# Fitting a Minibinder to a Marinococcus YlxP-like Protein

The surface this binder covers runs across the strands of a YlxP-like protein from Marinococcus and onto neighbouring loops and helices. It mixes hydrophobic side chains, exposed backbone and charges of both signs. The binder, 87 residues long, lays two helices against it.

Target sequence, possibly one domain of the protein: MIGVVHVECMLYEASHLKQKRAVLQSVKTKLKQRNLSVAETDYQELWQRAALSIVNVHNEKAGAEKELQRAIHMIESYTEWEITSVHYEWL

Starting binder: SSEEELEEELRREMRELVREFRRELREKLRQFAQNLRRSGLSSAELDAVLQKIQKALDRFMERYGRRFEKLREELEEAEEEEEEEEQ

The two are predicted to dock like this:
Amino acid sequence: MIGVVHVECMLYEASHLKQKRAVLQSVKTKLKQRNLSVAETDYQELWQRAALSIVNVHNEKAGAEKELQRAIHMIESYTEWEITSVHYEWL
Amino acid sequence: SSEEELEEELRREMRELVREFRRELREKLRQFAQNLRRSGLSSAELDAVLQKIQKALDRFMERYGRRFEKLREELEEAEEEEEEEEQ
Repeated sequence: MIGVVHVECMLYEASHLKQKRAVLQSVKTKLKQRNLSVAETDYQELWQRAALSIVNVHNEKAGAEKELQRAIHMIESYTEWEITSVHYEWL
Repeated sequence: SSEEELEEELRREMRELVREFRRELREKLRQFAQNLRRSGLSSAELDAVLQKIQKALDRFMERYGRRFEKLREELEEAEEEEEEEEQ
């Protein structure tokens, strides 16, 4: 089965573009190391917002849910931004 | 055209690419999910297929990621040139 989580974040600092790119690259690297697929899905042209979709392909929903929840906790740990929306999908 | 016209065009291209990517991603996910439901695979066979799907998804996302990065760099350059001309 396929689990997806859509996350939106808000960045508050004045030098946001370089920090946004650094934060996103760090997040993408860590998620890929955990065998999770991740992409920016909106706001690529904005400095103050980010949208990510994270996908886990797993044999059971409970396993996908656990991996996606870990991804959210990791994203939440970054002080550069604040999560403003989280939405799960199960396919 | 002016740097403002270039910025507007790049932003329009970015938004169009976002729409294309979101549409293609959703279609890919629907296809993968349908194939998994129809497969009837054993637990061992399923694990191998899940890994292949995850890798295919990574490659699909990376291809779009490179296109987004190129447009973002072009947009940043256009914004910098506009600021210099106003000074």

Every structure and binding effect here is a computational prediction, not a measurement. Mutations are always in the binder, and each candidate is compared with the baseline, the best design up to that point.

## Candidate 1

With Phe60 to Leu, Arg72 to Leu and Glu73 to Asn, would the binder hold the target more firmly?

Result: Yes, more firmly in the prediction, and this becomes the baseline. Arg72 pairs with target Glu40 but also crowds the like charge of target Arg21. Leu72 gives up that salt bridge and packs against target Arg21 and Gln44, while Asn73 adds a hydrogen bond to Arg21. Position 60 makes no lasting contact either way. Relief of repulsion plausibly helps, though the three mutations share the credit.

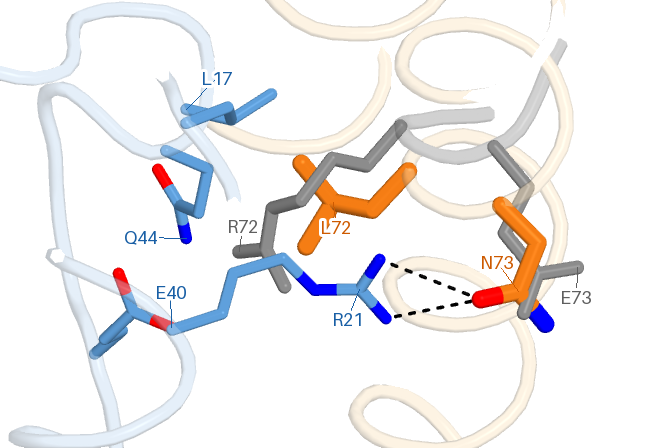
Arg72 to Leu and Glu73 to Asn near target Arg21, Glu40 and Gln44, with old side chains gray, new ones orange and target residues blue. Here and below, any dashes link polar atoms that lie close in one sampled model; the text goes by what most predictions agree on, which may be fewer bonds.

## Candidate 2

Does a variant with Val18 to Arg, Arg37 to Ile and Asp58 to Thr bind more tightly or more loosely?

Result: Neither; it is predicted to bind about as well, so the baseline stays. Arg18 keeps valine's contact with target Asp42 and adds salt bridges to Asp42 and Glu45. Thr58 preserves hydrogen bonding to target Ser37, and Ile37 loses only a glancing contact. The new charge pairs may merely repay the cost of shedding water.

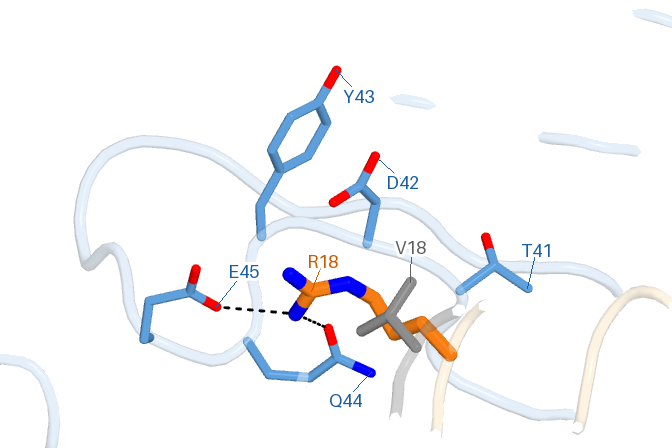
Val18 to Arg beside target Asp42, Gln44 and Glu45.

## Candidate 3

Do Leu29 to Ile, Arg37 to Glu and Phe68 to Tyr tend to improve or spoil binding?

Result: They spoil predicted binding badly. Ile29 still meets target Leu91 and adds Ile2, Tyr68 gains a hydrogen bond to target Glu40, and Glu37 has no steady partner. However, binder Leu36 loses its packing on target Met1 and Ile2. These shifts do not clearly explain so large a drop.

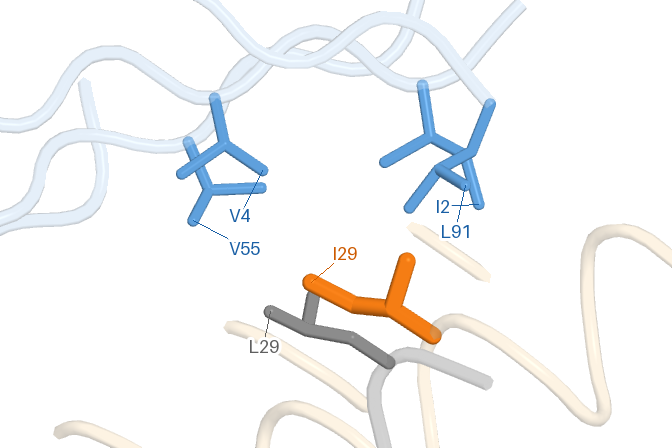
Leu29 to Ile among target Ile2, Val4, Val55 and Leu91.

## Candidate 4

What do Phe21 to Leu, Leu29 to Phe, Phe68 to Met and Glu79 to Asn do to binding?

Result: They greatly weaken predicted binding, leaving no reliable placement from which to read contacts. In the baseline, Phe21 rests on target Ala39 and Leu29 on target Leu91. Shrinking one hydrophobic side chain while enlarging the other may upset how the first helix sits.

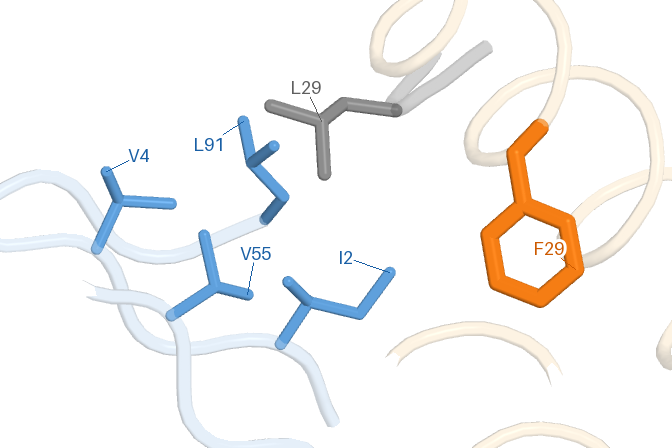
Leu29 to Phe, overlaid on the baseline pose, near target Ile2, Val55 and Leu91.

## Candidate 5

Would Arg15 to Val, Arg22 to Leu, Leu36 to Phe and Glu79 to Gln give a firmer hold?

Result: No, the modelled hold is far less firm. Arg22 hydrogen-bonds to the backbone of target Thr41 and pairs with target Asp42; Leu22 can only pack on Thr41. Phe36 loses leucine's contacts with target Met1 and Ile2. Both losses are plausible causes, whereas positions 15 and 79 only graze the target to begin with.

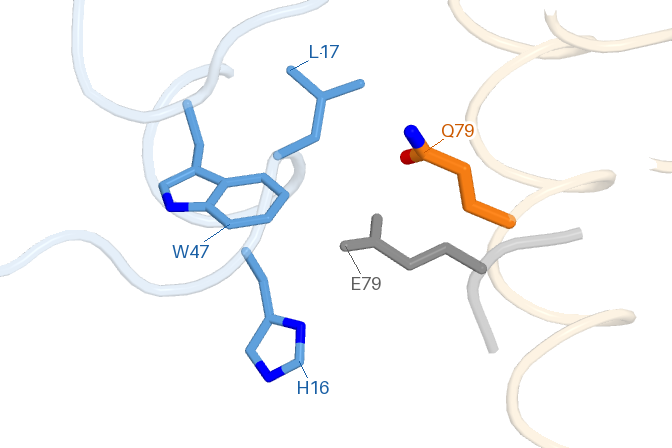
Glu79 to Gln near target His16, Leu17 and Trp47.

## Candidate 6

Is binding tighter or looser with Arg22 to Leu, Leu50 to Glu, Gln54 to Thr and Leu75 to Met?

Result: Much looser by prediction, with no dependable arrangement of the complex. Besides removing Arg22 again, this puts a charge where Leu50 packs on target Val57, His58 and Asn59. Threonine may also be too short to reproduce Gln54's hydrogen bonds to target Ser37 and the Asn35 backbone.

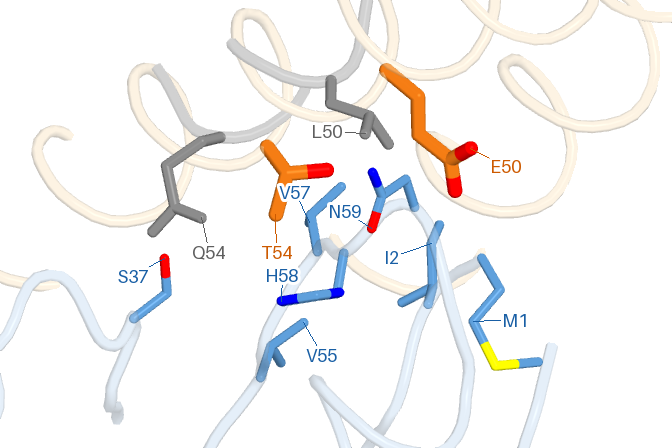
Leu50 to Glu and Gln54 to Thr, overlaid on the baseline pose, near target Ser37, Val57, His58 and Asn59.

## Candidate 7

Are Arg15 to Ile, Arg37 to Phe and Phe68 to His likely to improve binding or spoil it?

Result: They are expected to spoil it severely. Phe37 gains packing on target Leu91, and His68 touches target Glu40 as well as Gln44, while Ile15 loses arginine's light contact with target Glu45. The contacts offer no clear cause, though removing a positive charge near an acidic loop may contribute.

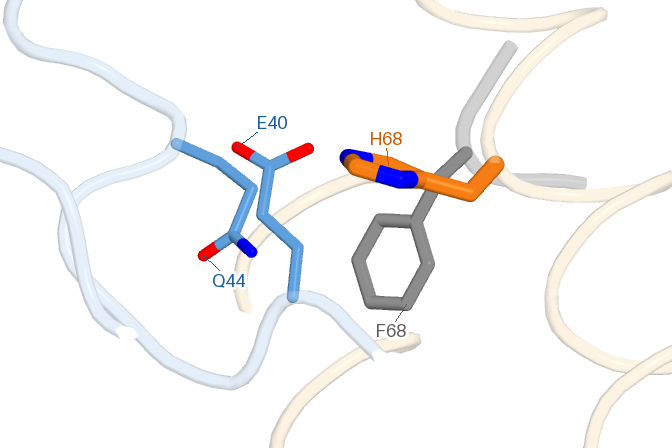
Phe68 to His beside target Glu40 and Gln44.

## Candidate 8

How does binding respond to Met14 to Phe, Leu25 to Phe, Gln54 to Met and Phe68 to Val?

Result: Predicted binding weakens sharply, and the binder cannot be placed with confidence. Methionine has roughly glutamine's reach but lacks the amide that bonds to target Asn35 and Ser37. The other mutations alter side-chain bulk beside target Thr41 and Gln44, so the cause remains open.

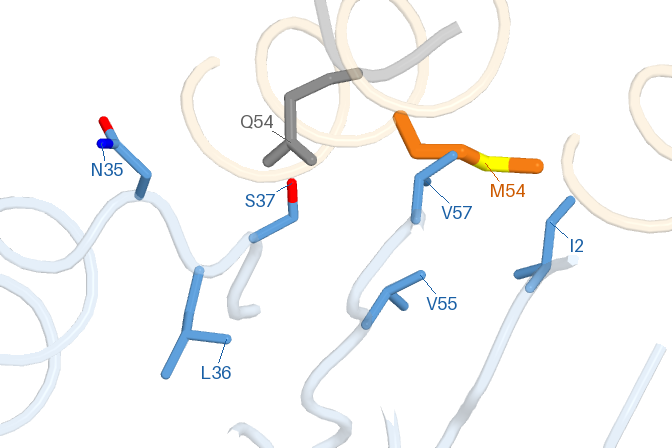
Gln54 to Met, overlaid on the baseline pose, near target Asn35, Ser37, Val55 and Val57.

## Candidate 9

Would the binder grip more firmly with Phe68 to Met, Glu69 to Val and Glu79 to Met?

Result: No, about as firmly as before in the prediction, and the baseline stands. Met68 only skims target Gln44, and Val69 forfeits a salt bridge to target Arg21. Met79 gains packing on target Trp47, which may compensate. Neither the ring at 68 nor the acid at 69 appears indispensable.

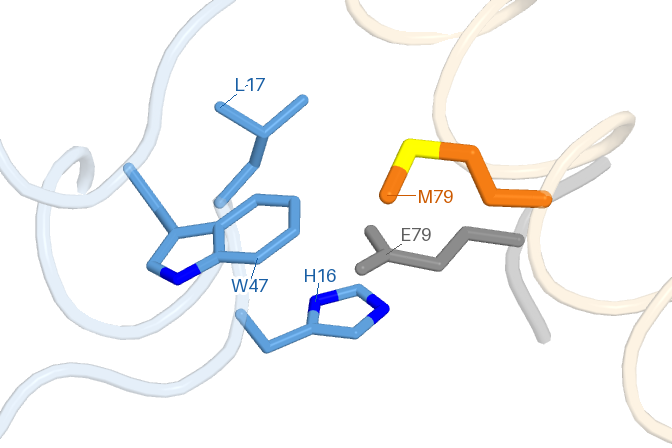
Glu79 to Met near target His16, Leu17 and Trp47.

## Candidate 10

Does the variant carrying Ala33 to Glu, Leu57 to Ile and Glu69 to Asp bind more tightly or more loosely than the baseline?

Result: Neither; computed binding is similar, and the mutations are not kept. Glu33 still lies against target Leu91, and Asp69 still pairs with target Arg21. Ile57 lets go of target Ser37 but retains Val55. Each position keeps a main partner, which probably explains the tolerance.

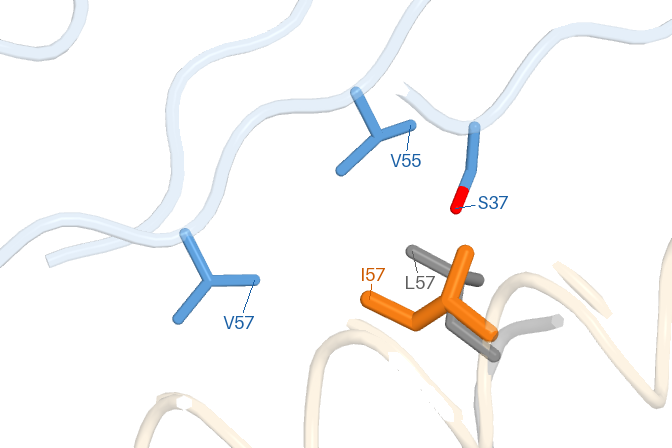
Leu57 to Ile beside target Ser37, Val55 and Val57.

## Candidate 11

Do Met14 to Thr, Gln54 to Leu and Glu79 to Trp help binding or harm it?

Result: They harm predicted binding greatly, and no trustworthy pose emerges. Thr14 shortens a side chain that packs on target Gln44, and Trp79 adds bulk at the rim. Leu54 cannot supply glutamine's side-chain hydrogen bonds, adding to the suspicion that this position needs its amide.

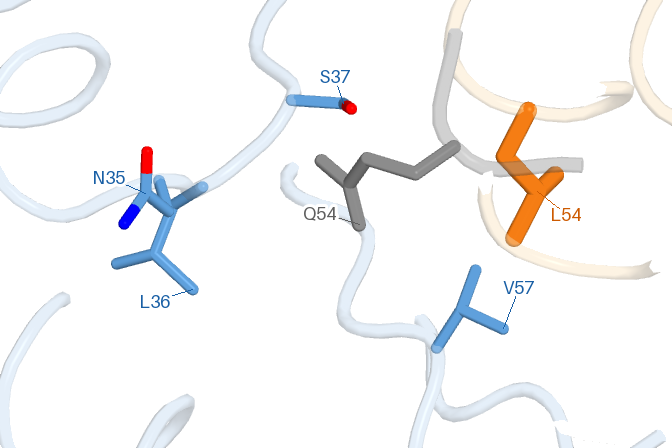
Gln54 to Leu, overlaid on the baseline pose, near target Asn35, Leu36, Ser37 and Val57.

## Candidate 12

What do Leu29 to Phe, Ala33 to Lys, Phe68 to Tyr and Glu69 to Asp do to binding?

Result: They weaken modelled binding drastically, leaving the binder's position uncertain. Leu29 and Ala33 both meet target Leu91, and enlarging them together may crowd that patch. Asp69 is tolerated in candidate 10, whereas Phe29 and Tyr68 have each appeared in another much weaker candidate.

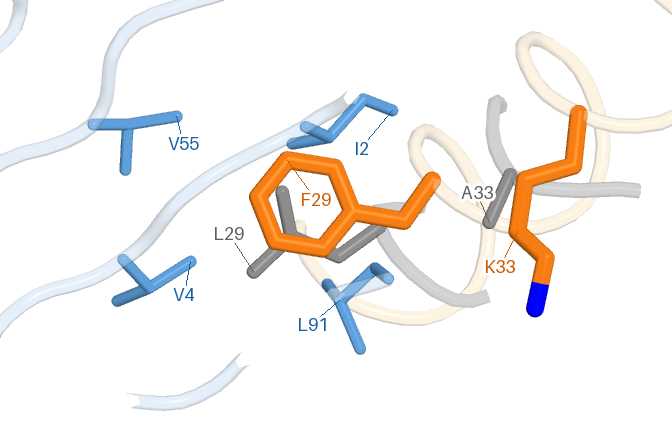
Leu29 to Phe and Ala33 to Lys near target Ile2, Val55 and Leu91.

## Candidate 13

With Leu50 to Tyr, Met61 to Val and Glu76 to Asp, would the hold be firmer?

Result: No, it is predicted to be less firm. Tyr50 keeps leucine's partners and adds a hydrogen bond to the backbone of target His58. But Val61 reaches only target Ala39, where methionine also covers Ser37 and Val38. Asp76 merely brushes target Arg21, losing that salt bridge and the contacts with target Leu17 and Lys18. Lost reach is a likely explanation.

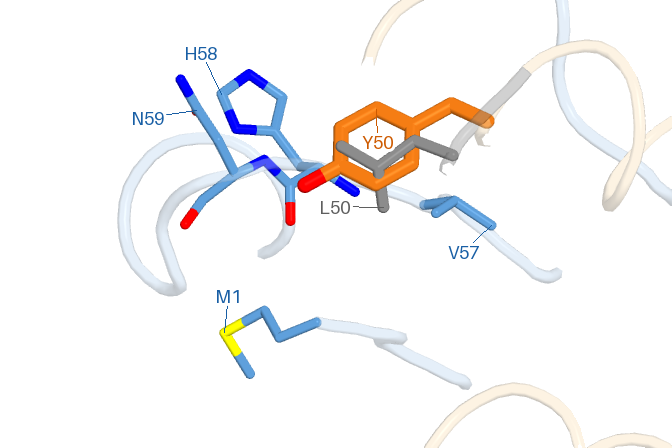
Leu50 to Tyr beside target Val57, His58 and Asn59.

## Candidate 14

Do Val18 to Ile, Ala33 to Gln, Gln54 to Arg and Leu72 to Trp make binding tighter or looser?

Result: Far looser, by prediction. Ile18 and Gln33 keep their partners, and Trp72 extends its packing to target Leu17 and bonds to the Gln44 backbone. Arg54, however, trades glutamine's bonds to target Asn35 and Ser37 for one to the Val57 backbone. Extra contact elsewhere apparently cannot make up for that, although the tryptophan's bulk may also cost something.

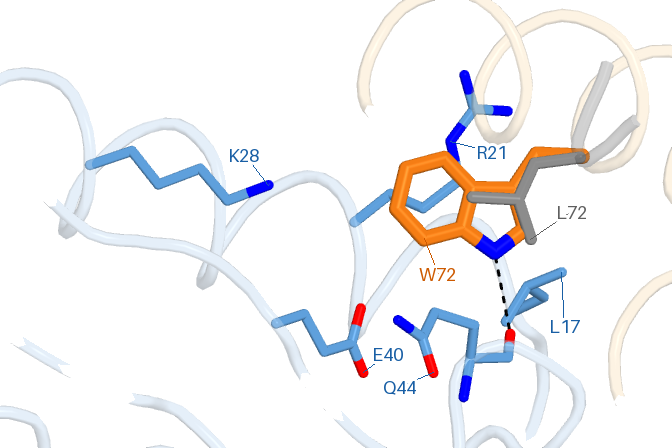
Leu72 to Trp among target Leu17, Arg21, Glu40 and Gln44.

## Candidate 15

Do Met14 to Phe, Arg15 to Gln, Arg22 to Leu and Leu57 to Ser tend to improve or spoil binding?

Result: They spoil computed binding heavily. Phe14 keeps contact with target Gln44, but Gln15 has no partner and Leu22 again replaces polar bonds with packing. Ser57 scarcely reaches target Ser37 and Val55, probably leaving a gap where leucine sits. Binder Arg26 also loses its salt bridge to target Glu89.

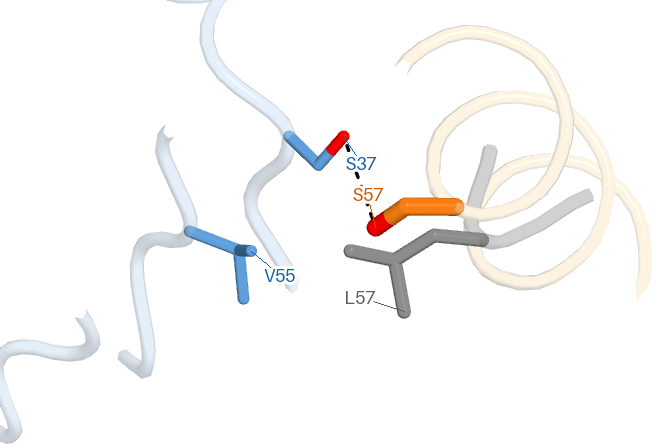
Leu57 to Ser beside target Ser37 and Val55.

## Candidate 16

What do Arg11 to Lys, Met14 to Ile, Leu57 to Ile and Met61 to Phe do to binding?

Result: They strengthen predicted binding, and this becomes the baseline. Phe61 covers methionine's partners, target Ser37, Val38 and Ala39, and also reaches Val55, where Ile57 packs. Lys11 gives up a backbone hydrogen bond but stays against target Glu45. Ile14 moves from target Gln44 to Glu45, and binder Arg15 now pairs with that acid. A broad ring plausibly suits the small strand residues, though no mutation is tested alone.

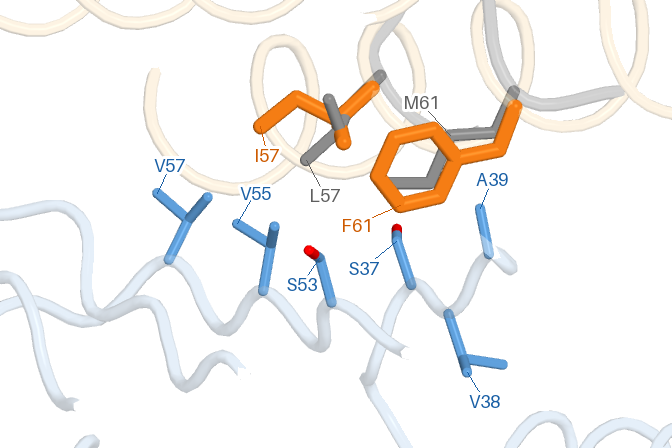
Met61 to Phe and Leu57 to Ile over target Ser37, Val38, Ala39 and Val55.

## Candidate 17

Would Ile14 to Tyr, Arg15 to Glu, Phe61 to Tyr and Glu69 to Lys make the binder hold on more firmly?

Result: No, much less firmly in the model. Tyr14 gains hydrogen bonds along target Asp42 to Glu45, but Tyr61 loses target Ser37 and Val55, perhaps because its hydroxyl fits poorly. The charge reversals break salt bridges to target Glu45 and Arg21, and probably introduce repulsion as well.

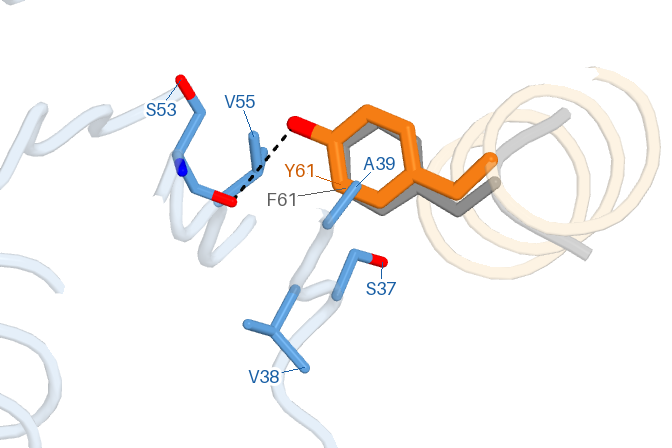
Phe61 to Tyr over target Ser37, Val38, Ala39 and Val55.

## Candidate 18

Is a variant with Ala33 to Tyr, Leu50 to His, Ile53 to Trp and Glu83 to Gln a tighter or a looser binder?

Result: It is predicted to be looser. Tyr33 and Trp53 add bulk while keeping the same partners, target Leu91 and Val57. His50 gains a hydrogen bond to target Asn59 but loses His58, and Gln83 bonds to target His16. The contacts do not settle the cause, though the larger rings may fit less snugly.

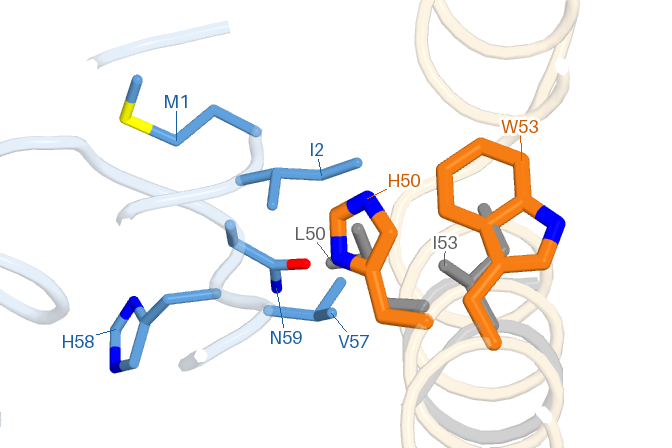
Leu50 to His and Ile53 to Trp near target Val57, His58 and Asn59.

## What this target wants

The best design is candidate 16, which carries the mutations of candidate 1 along with its own. It has a confidently modelled interface and is predicted to bind better than the starting binder.

Final binder: SSEEELEEELKREIRELVREFRRELREKLRQFAQNLRRSGLSSAELDAVLQKIQKAIDRLFERYGRRFEKLLNELEEAEEEEEEEEQ

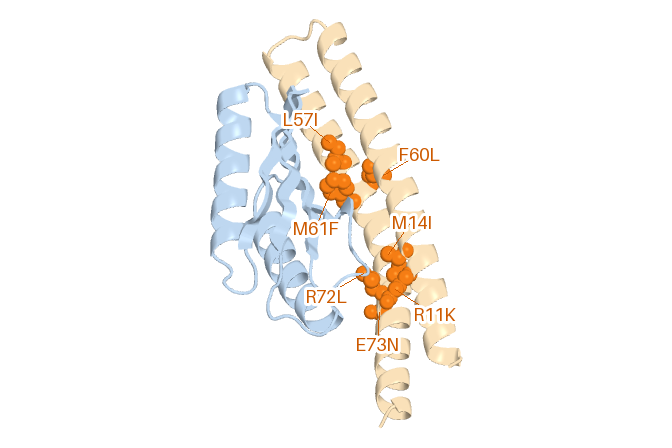
The whole final complex, with the target pale blue, the binder pale orange and side chains that differ from the start as orange spheres.

Because the mutations come in groups, these preferences are inferences. Over the target's strands, the predictions favor hydrophobic side chains of matched size: binder Phe21 on target Ala39 and Thr41, Leu29 on Leu91, Leu50 and Ile53 on Val57, leucine or isoleucine at 57 on Val55, and Phe61 across Ser37 to Ala39. Among these they favor Gln54, whose amide bonds to target Ser37 and nearby backbone. Every candidate replacing Gln54, Leu29 or Leu50 fares worse.

Toward the target's acidic residues, the predictions favor binder Arg15 by Glu45 and Arg22 by Thr41 and Asp42. Around target Arg21, they favor uncharged Leu72, hydrogen-bonding Asn73 and the full reach of Glu76. They disfavor facing like charges, shortened side chains at 57, 61 and 76, and new contacts gained at the expense of these existing ones.